# Antibody replacements at the surface of a UBX domain-containing protein

The target is a bilaterian UBX domain-containing protein, possibly a single domain of it. Its site is a largely helical surface bordered by strand and loop residues.

Target sequence: MPGIFSFGLIYISDPQTSLMIRFPDGNKQQLAVSRKSKLMALVLYVAENGFSNERYELVTNFPRRKLSYMDFELTLEDVGLYPQESVFVQAR

Starting antibody Fv: VH: QVQLQESGPGLVKPSETLSLTCTVSGGSVSAGELSWIRQPPGKGLEWIGYILLGNRIKYNPSLKSRVTISVDTAKNQFSLNLNSVTAADTAVYYCARTGLKLVGGVYLLGGMDVWGQGTPVTVSS VL: DIVMTQSPLSLPVTPGEPASMSCRSSQSLDKSDGFTRLDWYLQKPGQSPQLLIYLVSNRDSGVSDRFSGSGSGTNFTLKISRVEAEDVGVYYCMQRSHTPYTFGPGTKVDIK

This is the structural model for those sequences.
């Protein structure tokens, strides 16, 4: 798809995913984004929240995935983070 | 708000190494994409290289043999070393940060939305 | 390396009137993810560059809606709907679709 379409209305990328990001301090955030987003974007998002990739890693549990060790150019869809998923931020 | 400030000597002798540091405040040096850019007097902008996520580095091929970008996470700084300088390396040097944006529901890196004030460097005997 | 060109290199303007400038790249900047990584920066006299527009058409936070960007492939345009005195400076387009990132030579906007 070349670029983002607009017909004078709000364009929303399809399809979406709902991620529950669970931080090591017990805080959690729900993030609703296009599954075309790259894993790099998720890692950057977590880093902006104070959890740098050098010290923290992102994992899922069912199935177990160590996201921080995958190719960050893969999309959320490519790594199976849809239609919903809990992503845990933990110390390395 | 993220802020960036360049520091380093303003005068460097030919054949020596130019060393600059960019201090990040209001954010992490490990977040976003952090670039060095330079501007020779009266001329346009040249991208030198970036560091992404604190450890993923790319350099402009025109400078790759002479340039090193590094990070000090404890001081929240990233640095530029440029070896074997000549008068052609005289410029104002900027650090800049490219942050995450949400566009059409997709998160991705946007433009360089934070710049340092720039530090002039003269290469002269 | 992708060569960026800009036209015109000098653009005298009258406050209150529209202005338009173009940026061209030597190769398509379109990417398979559907995003074109073409940004616009303004460097006011004596200042650092500041981001105006990212990803062709998205205004950065705090940028006046008088500024708009458009284009695709190799051809891009920045428009100012009503020029103001504080718009004086050099406007650079920049591509980050491919490394090395490259800037255009700039369009210098001055009041007539």
């Amino acid at each position: 798809m070349p670029g983002i379409f607009s017909f004078g209305l709000i364009y929303i990328s399809d399809p979406q995913t709902s991620l529950m990001i669970r931080f090591p301090d017990g805080n959690k955030q729900q993030l609703a984004v296009s599954r075309k987003s790259k894993l790099m974007a998720l890692v950057l998002y977590v880093a902006e929240n104070g959890f740098s990739n050098e010290r923290y890693e992102l994992v899922t549990n069912f199935p177990r995935r160590k996201l921080s060790y995958m190719d960050f150019e893969l999309t959320l869809e490519d790594v199976g983070l849809y239609p919903q998923e809990s992503v845990f931020v933990q110390a390395r | 708000q993220v802020q960036l400030q360049e520091s380093g000597p303003g005068l460097v002798k030919p054949s020596e190494t130019l060393s600059l540091t960019c201090t990040v405040s209001g954010g992490s040096v490990s977040a976003g994409e952090l670039s060095w850019i330079r501007q020779p007097p009266g001329k346009g902008l040249e991208w030198i290289g970036y560091i992404l996520l604190g450890n993923r580095i790319k350099y402009n091929p025109s400078l790759k043999s002479r340039v090193t970008i590094s990070v000090d996470t404890a001081k929240n700084q990233f640095s530029l070393n440029l070896n074997s300088v000549t008068a052609a390396d005289t410029a104002v040097y900027y650090c800049a940060r490219t942050g995450l944006k949400l566009v059409g529901g997709v998160y991705l890196l946007g433009g360089m939305d934070v710049w340092g004030q720039g530090t002039p460097v003269t290469v002269s005997s | 390396d992708i060569v960026m060109t800009q036209s015109p290199l000098s653009l005298p303007v009258t406050p209150g009137e529209p202005a338009s400038m173009s940026c061209r790249s030597s190769q398509s900047l379109d990417k398979s993810d559907g995003f074109t990584r073409l940004d616009w920066y303004l460097q006011k006299p004596g200042q650092s560059p500041q981001l105006l527009i990212y990803l062709v058409s998205n205004r950065d936070s705090g940028v006046s809606d008088r500024f708009s960007g458009s284009g695709s492939g190799t051809n891009f345009t920045l428009k100012i709907s009503r020029v103001e005195a504080e718009d004086v400076g050099v406007y650079y387009c920049m591509q980050r679709s491919h490394t090395p990132y490259t800037f255009g030579p700039g369009t210098k906007v001055d009041i007539k």

Numbering is sequential along each chain. Heavy-chain loops cover target M40, A41, V43, L44, Y45, A47 and E48, with CDR-H3 extending to target strand residues L31, V33 and S34. All structures and binding effects here are computed, not measured. Each step is built on and compared with the reference, the best design so far.

## 1. Heavy-chain L52M and Y107W

Together, heavy-chain L52M and Y107W are predicted to diminish binding sharply. In the reference, L52 contacts target M40, while Y107 lies against target L31, V33 and Y45. A bulkier ring may fit poorly, but the variant cannot be placed reliably, and neither replacement is isolated.

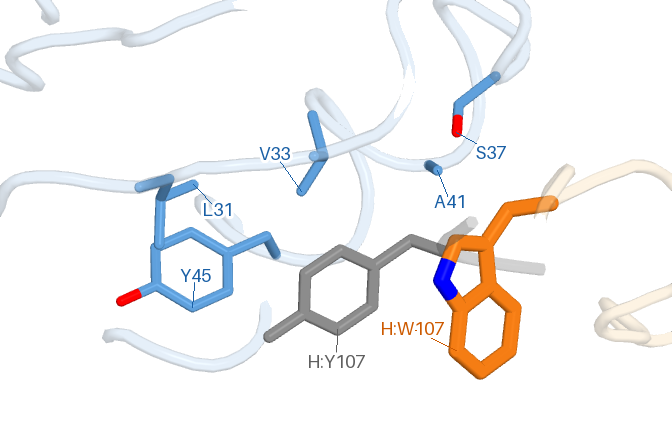
Heavy-chain Y107W near target L31, V33 and Y45, with the old side chain gray, the new one orange and target residues blue. In every panel, a dashed line is a polar contact in that particular model; only those that persist from model to model count as bonds in the text.

## 2. Heavy-chain V106I and light-chain D33E

With heavy-chain V106I and light-chain D33E, the antibody is predicted to bind far worse. V106 originally rests against target S37, and D33 grazes target K38. Each replacement adds just one carbon, yet no dependable complex emerges; the contacts do not explain why.

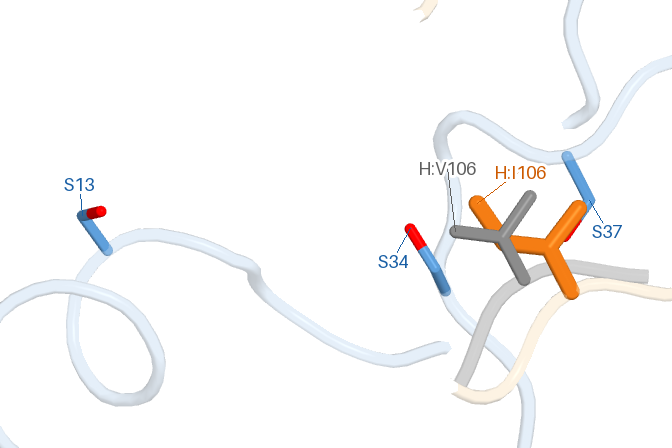
Heavy-chain V106I beside target S13, S34 and S37.

## 3. Heavy-chain L52I and G54N

Heavy-chain L52I and G54N improve the modelled interface. Position 52 shifts its nonpolar contact from target M40 to L44, and the N54 amide hydrogen-bonds to target E54, which glycine scarcely reaches. Heavy-chain S30 gains contact with target S52, although heavy-chain R97 loses its salt bridge to target E48. Either replacement may supply the benefit, and both enter the reference.

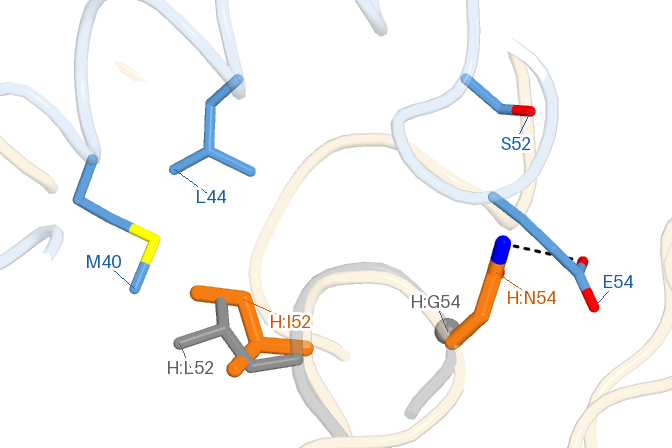
Heavy-chain L52I and G54N with target M40, L44, S52 and E54.

## 4. Heavy-chain R56F and G104I

The heavy-chain pair R56F and G104I is predicted to diminish binding. F56 keeps arginine's contact with target F72 and adds M40, while I104 newly reaches target Y11. Heavy-chain I52, however, loses target L44, so the added hydrophobic contacts may come at the expense of central packing.

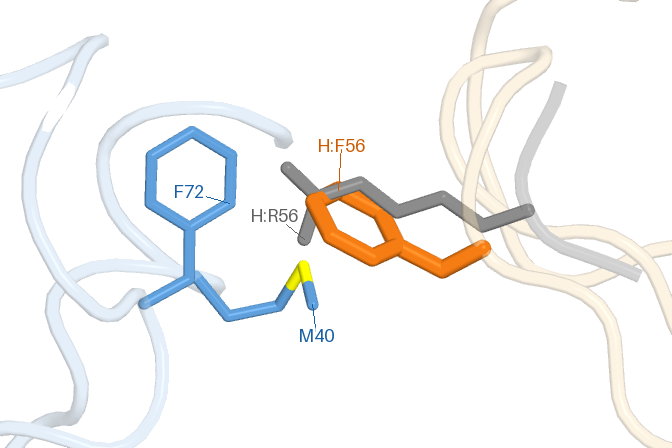
Heavy-chain R56F beside target M40 and F72.

## 5. Heavy-chain G32I and V106T

With heavy-chain G32I and V106T, the modelled interface deteriorates. Position 32 still only brushes target L44 despite its added bulk. V106 contacts target S34 and S37 in the reference, whereas the similarly shaped but polar threonine retains only S37, which may contribute.

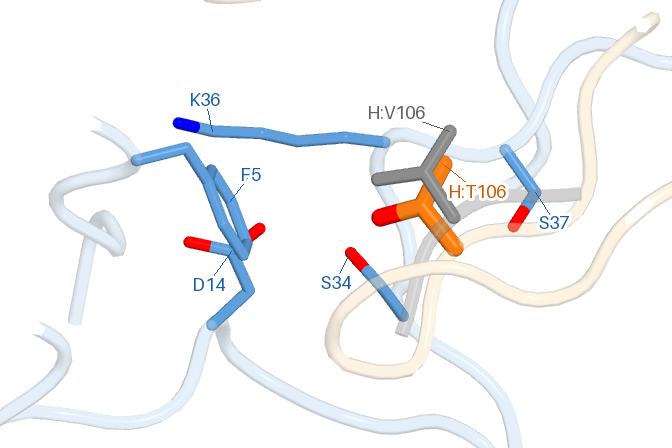
Heavy-chain V106T near target S34, K36 and S37.

## 6. Heavy-chain S28N and I52Y

A variant carrying heavy-chain S28N and I52Y is predicted to bind much worse. In the reference, S28 skims target A47 and I52 sits against target L44. Tyrosine may crowd the helix, although the variant's placement is too uncertain to show this.

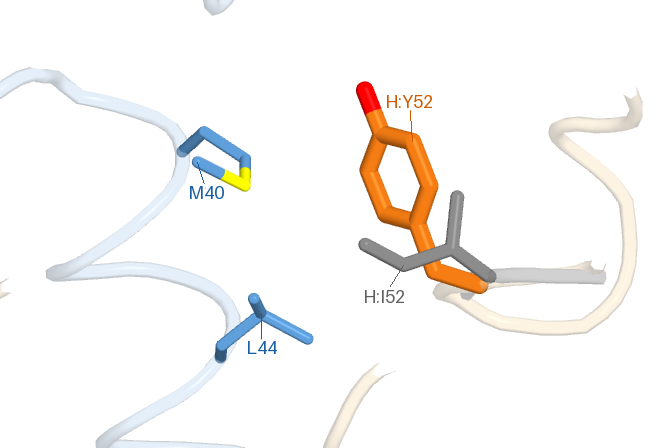
Heavy-chain I52Y near target M40 and L44.

## 7. Heavy-chain G104T and L109Y

Heavy-chain G104T and L109Y are predicted to diminish binding greatly, leaving no reliable bound arrangement. G104 has no lasting target contact, whereas L109 meets target L44. An oversized ring at 109 or reduced loop flexibility at 104 could be responsible.

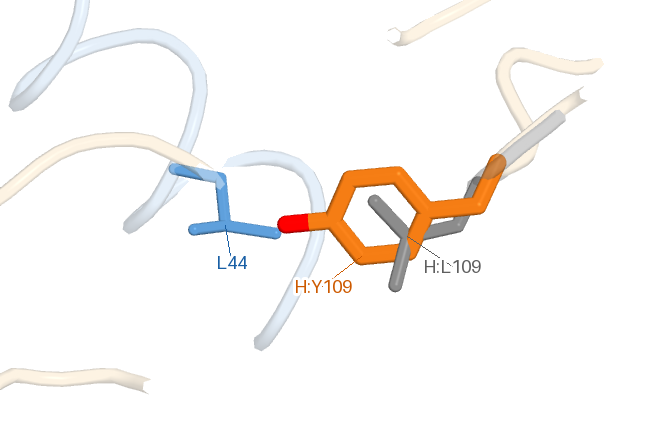
Heavy-chain L109Y near target L44, overlaid on the earlier design's pose.

## 8. Heavy-chain I52W and light-chain F35W

Combining heavy-chain I52W with light-chain F35W makes the modelled interface deteriorate severely. F35 does not consistently reach the target, while I52 adjoins target L44. The new contacts are unresolved, but the result echoes step 6 and suggests limited room at 52.

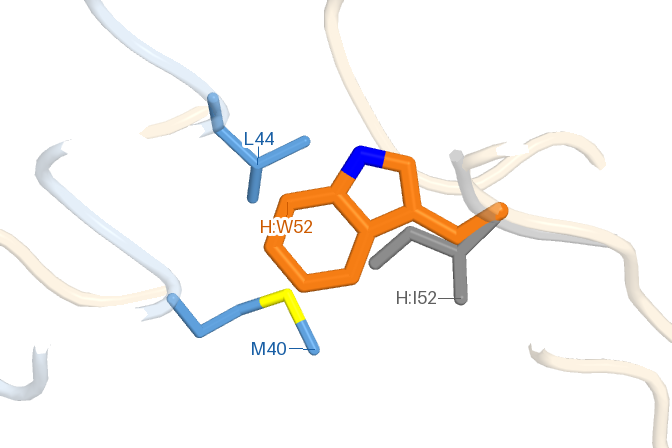
Heavy-chain I52W near target M40 and L44, overlaid on the earlier design's pose.

## 9. Heavy-chain L100Y and G104R

After heavy-chain L100Y and G104R, the antibody is predicted to bind far worse. L100 nestles among target A41, L44 and Y45, where tyrosine may not fit. Arginine also adds bulk and charge to the loop. With no trustworthy complex, the cause remains open.

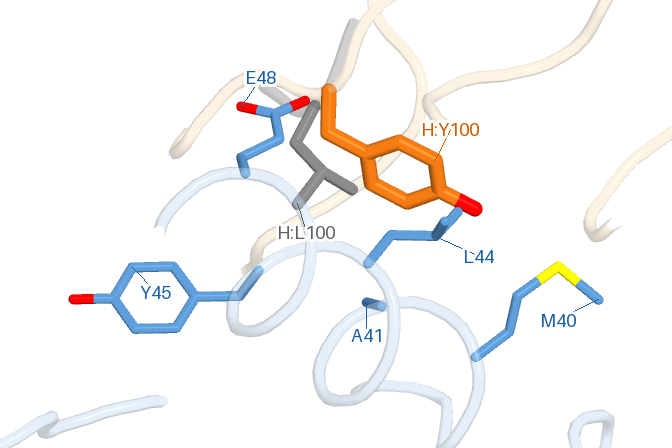
Heavy-chain L100Y among target A41, L44, Y45 and E48.

## 10. Heavy-chain T98A and Y107L

Heavy-chain T98A and Y107L are predicted to boost binding substantially, and both join the reference. L107 gives up tyrosine's contacts with target L31 and V33, gains A41, and keeps Y45 and the backbone hydrogen bond to S37. The smaller side chain may seat better against the helix. Position 98 makes no stable target contact before or after, but neighbouring heavy-chain R97 regains its salt bridge to target E48.

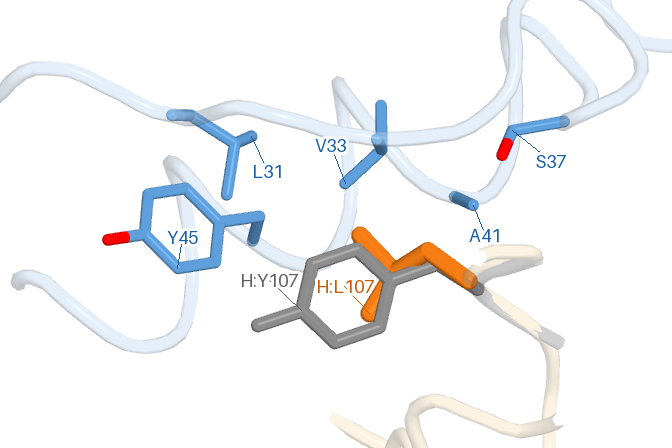
Heavy-chain Y107L with target L31, V33, S37, A41 and Y45.

## 11. Heavy-chain A31M and V106Q

With heavy-chain A31M and V106Q, the design is predicted to bind worse. Q106 retains target S34 and S37 and adds K36, but M31 loses target A47 while keeping E48. The heavy-chain R97 salt bridge also disappears. Position 31 may suit a small residue that can approach the helix closely.

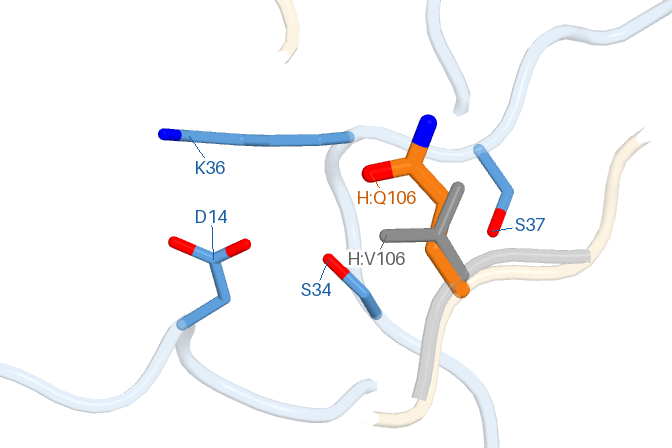
Heavy-chain V106Q near target D14, S34, K36 and S37.

## 12. Heavy-chain R56K and light-chain R37Y

Heavy-chain R56K and light-chain R37Y leave predicted binding essentially unchanged, and the reference stands. Lysine preserves arginine's contact with target F72. Tyrosine removes a positive charge near target K38 but forms no persistent contact of its own.

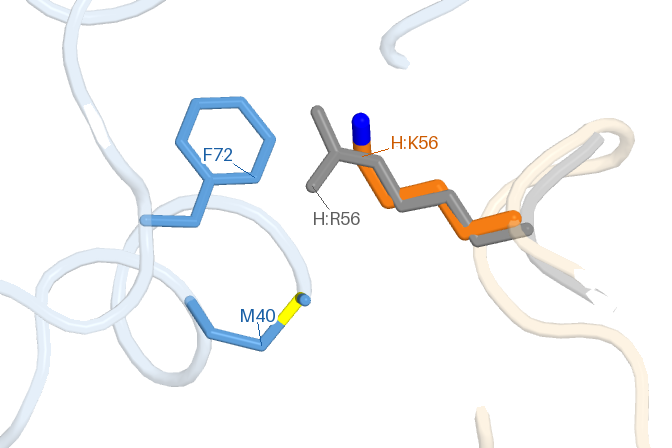
Heavy-chain R56K beside target M40 and F72.

## 13. Heavy-chain L108E and light-chain R37Y

Pairing heavy-chain L108E with light-chain R37Y has little effect on predicted binding, and neither is kept. Position 108, previously unengaged, forms a salt bridge with target K38, and Y37 exchanges a like-charge approach to that lysine for a hydrogen bond. The cost of displacing water from these polar groups may offset the gains.

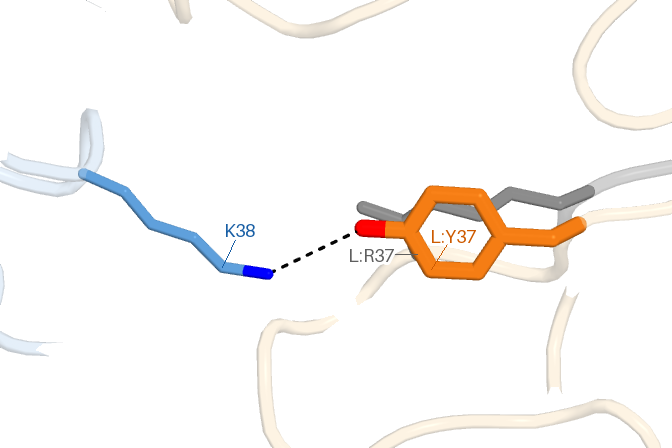
Light-chain R37Y beside target K38.

## 14. Heavy-chain L34W and A98T

With heavy-chain L34W and the reversion A98T, the modelled interface holds about level, and the reference stays. Neither position engages the target steadily in either form, although heavy-chain R97 loses its bridge to target E48. This hints that A98 is dispensable, though W34 could mask its effect.

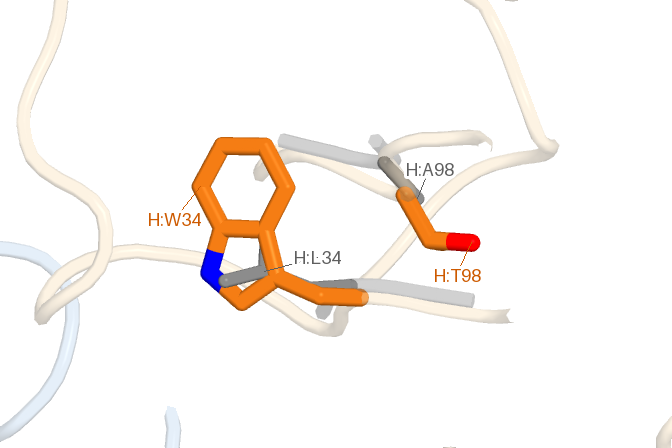
Heavy-chain L34W and A98T, with no target residue near enough to draw.

## 15. Heavy-chain L53Y and L100V

Heavy-chain L53Y and L100V are predicted to diminish binding steeply. Y53 keeps target M40, L44 and F72 but loses V43, and the shorter V100 loses target Y45. Heavy-chain R56 and L109 also disengage from target F72 and L44, respectively. A new hydrogen bond from heavy-chain T73 to target E54 apparently cannot compensate for the disrupted packing.

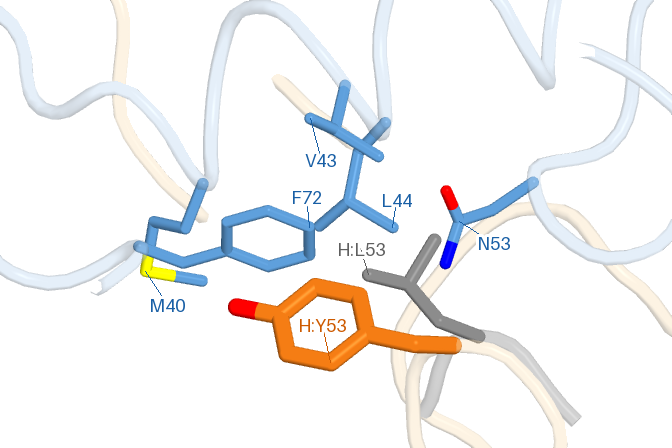
Heavy-chain L53Y among target M40, V43, L44 and F72.

## 16. Heavy-chain L102W and G105S

The variant with heavy-chain L102W and G105S is predicted to bind about as well as the reference and is not adopted. W102 covers target L31 and V33, where leucine only grazes V33. S105 keeps the backbone hydrogen bond to target S34, adds a hydrogen bond to D14 and touches Q16. Heavy-chain R97 loses its salt bridge, but the contacts do not clearly explain the lack of gain.

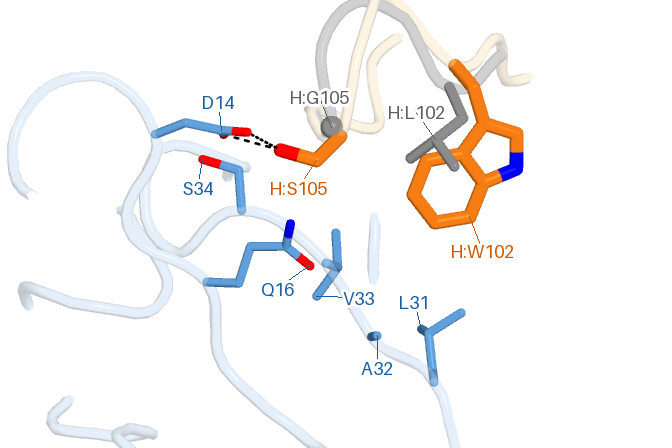
Heavy-chain G105S and L102W with target D14, Q16, L31, V33 and S34.

## The resulting design

The best design comes from step 10 and carries heavy-chain L52I, G54N, T98A and Y107L. Its interface is confidently modelled, and it is predicted to bind far better than the start.

Final sequence: VH: QVQLQESGPGLVKPSETLSLTCTVSGGSVSAGELSWIRQPPGKGLEWIGYIILNNRIKYNPSLKSRVTISVDTAKNQFSLNLNSVTAADTAVYYCARAGLKLVGGVLLLGGMDVWGQGTPVTVSS VL: DIVMTQSPLSLPVTPGEPASMSCRSSQSLDKSDGFTRLDWYLQKPGQSPQLLIYLVSNRDSGVSDRFSGSGSGTNFTLKISRVEAEDVGVYYCMQRSHTPYTFGPGTKVDIK

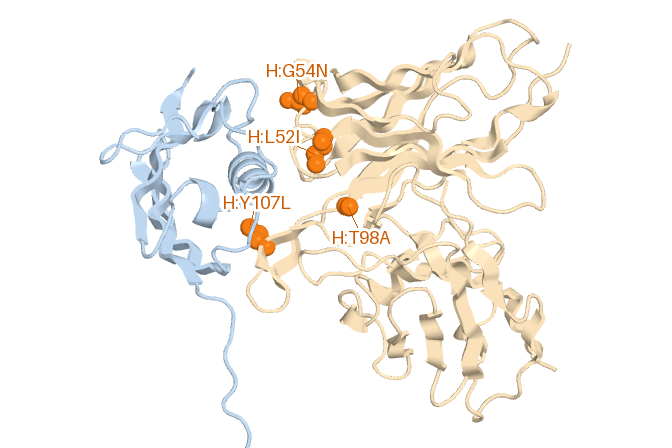
The whole final complex, with the target pale blue, the antibody pale orange and side chains that differ from the start as orange spheres.

## What the target wants from a binder

The predictions favor medium-sized aliphatic side chains against the target's hydrophobic helical face. Heavy-chain I52, L53, L100 and L109 converge on target L44, and heavy-chain L107 covers target A41 and Y45. Every variant placing a new aromatic residue at one of these positions is predicted to bind far worse, although paired replacements make individual preferences inferences.

Around this core, the predictions favor keeping heavy-chain A31 small beside target A47, a long basic residue at heavy-chain 56 against target F72, heavy-chain V106 against target S34 and S37, and the backbone hydrogen bond from heavy-chain 105 to target S34.

Polar side-chain contacts are weaker guides. The salt bridge to target E48 can disappear without a net predicted penalty, pairing with target K38 brings no clear gain, and the heavy-chain N54 hydrogen bond is not among the final design's main contacts. The predictions favor preserving the close fit on the helix and avoiding bulk that disturbs it, even when that bulk adds contacts elsewhere.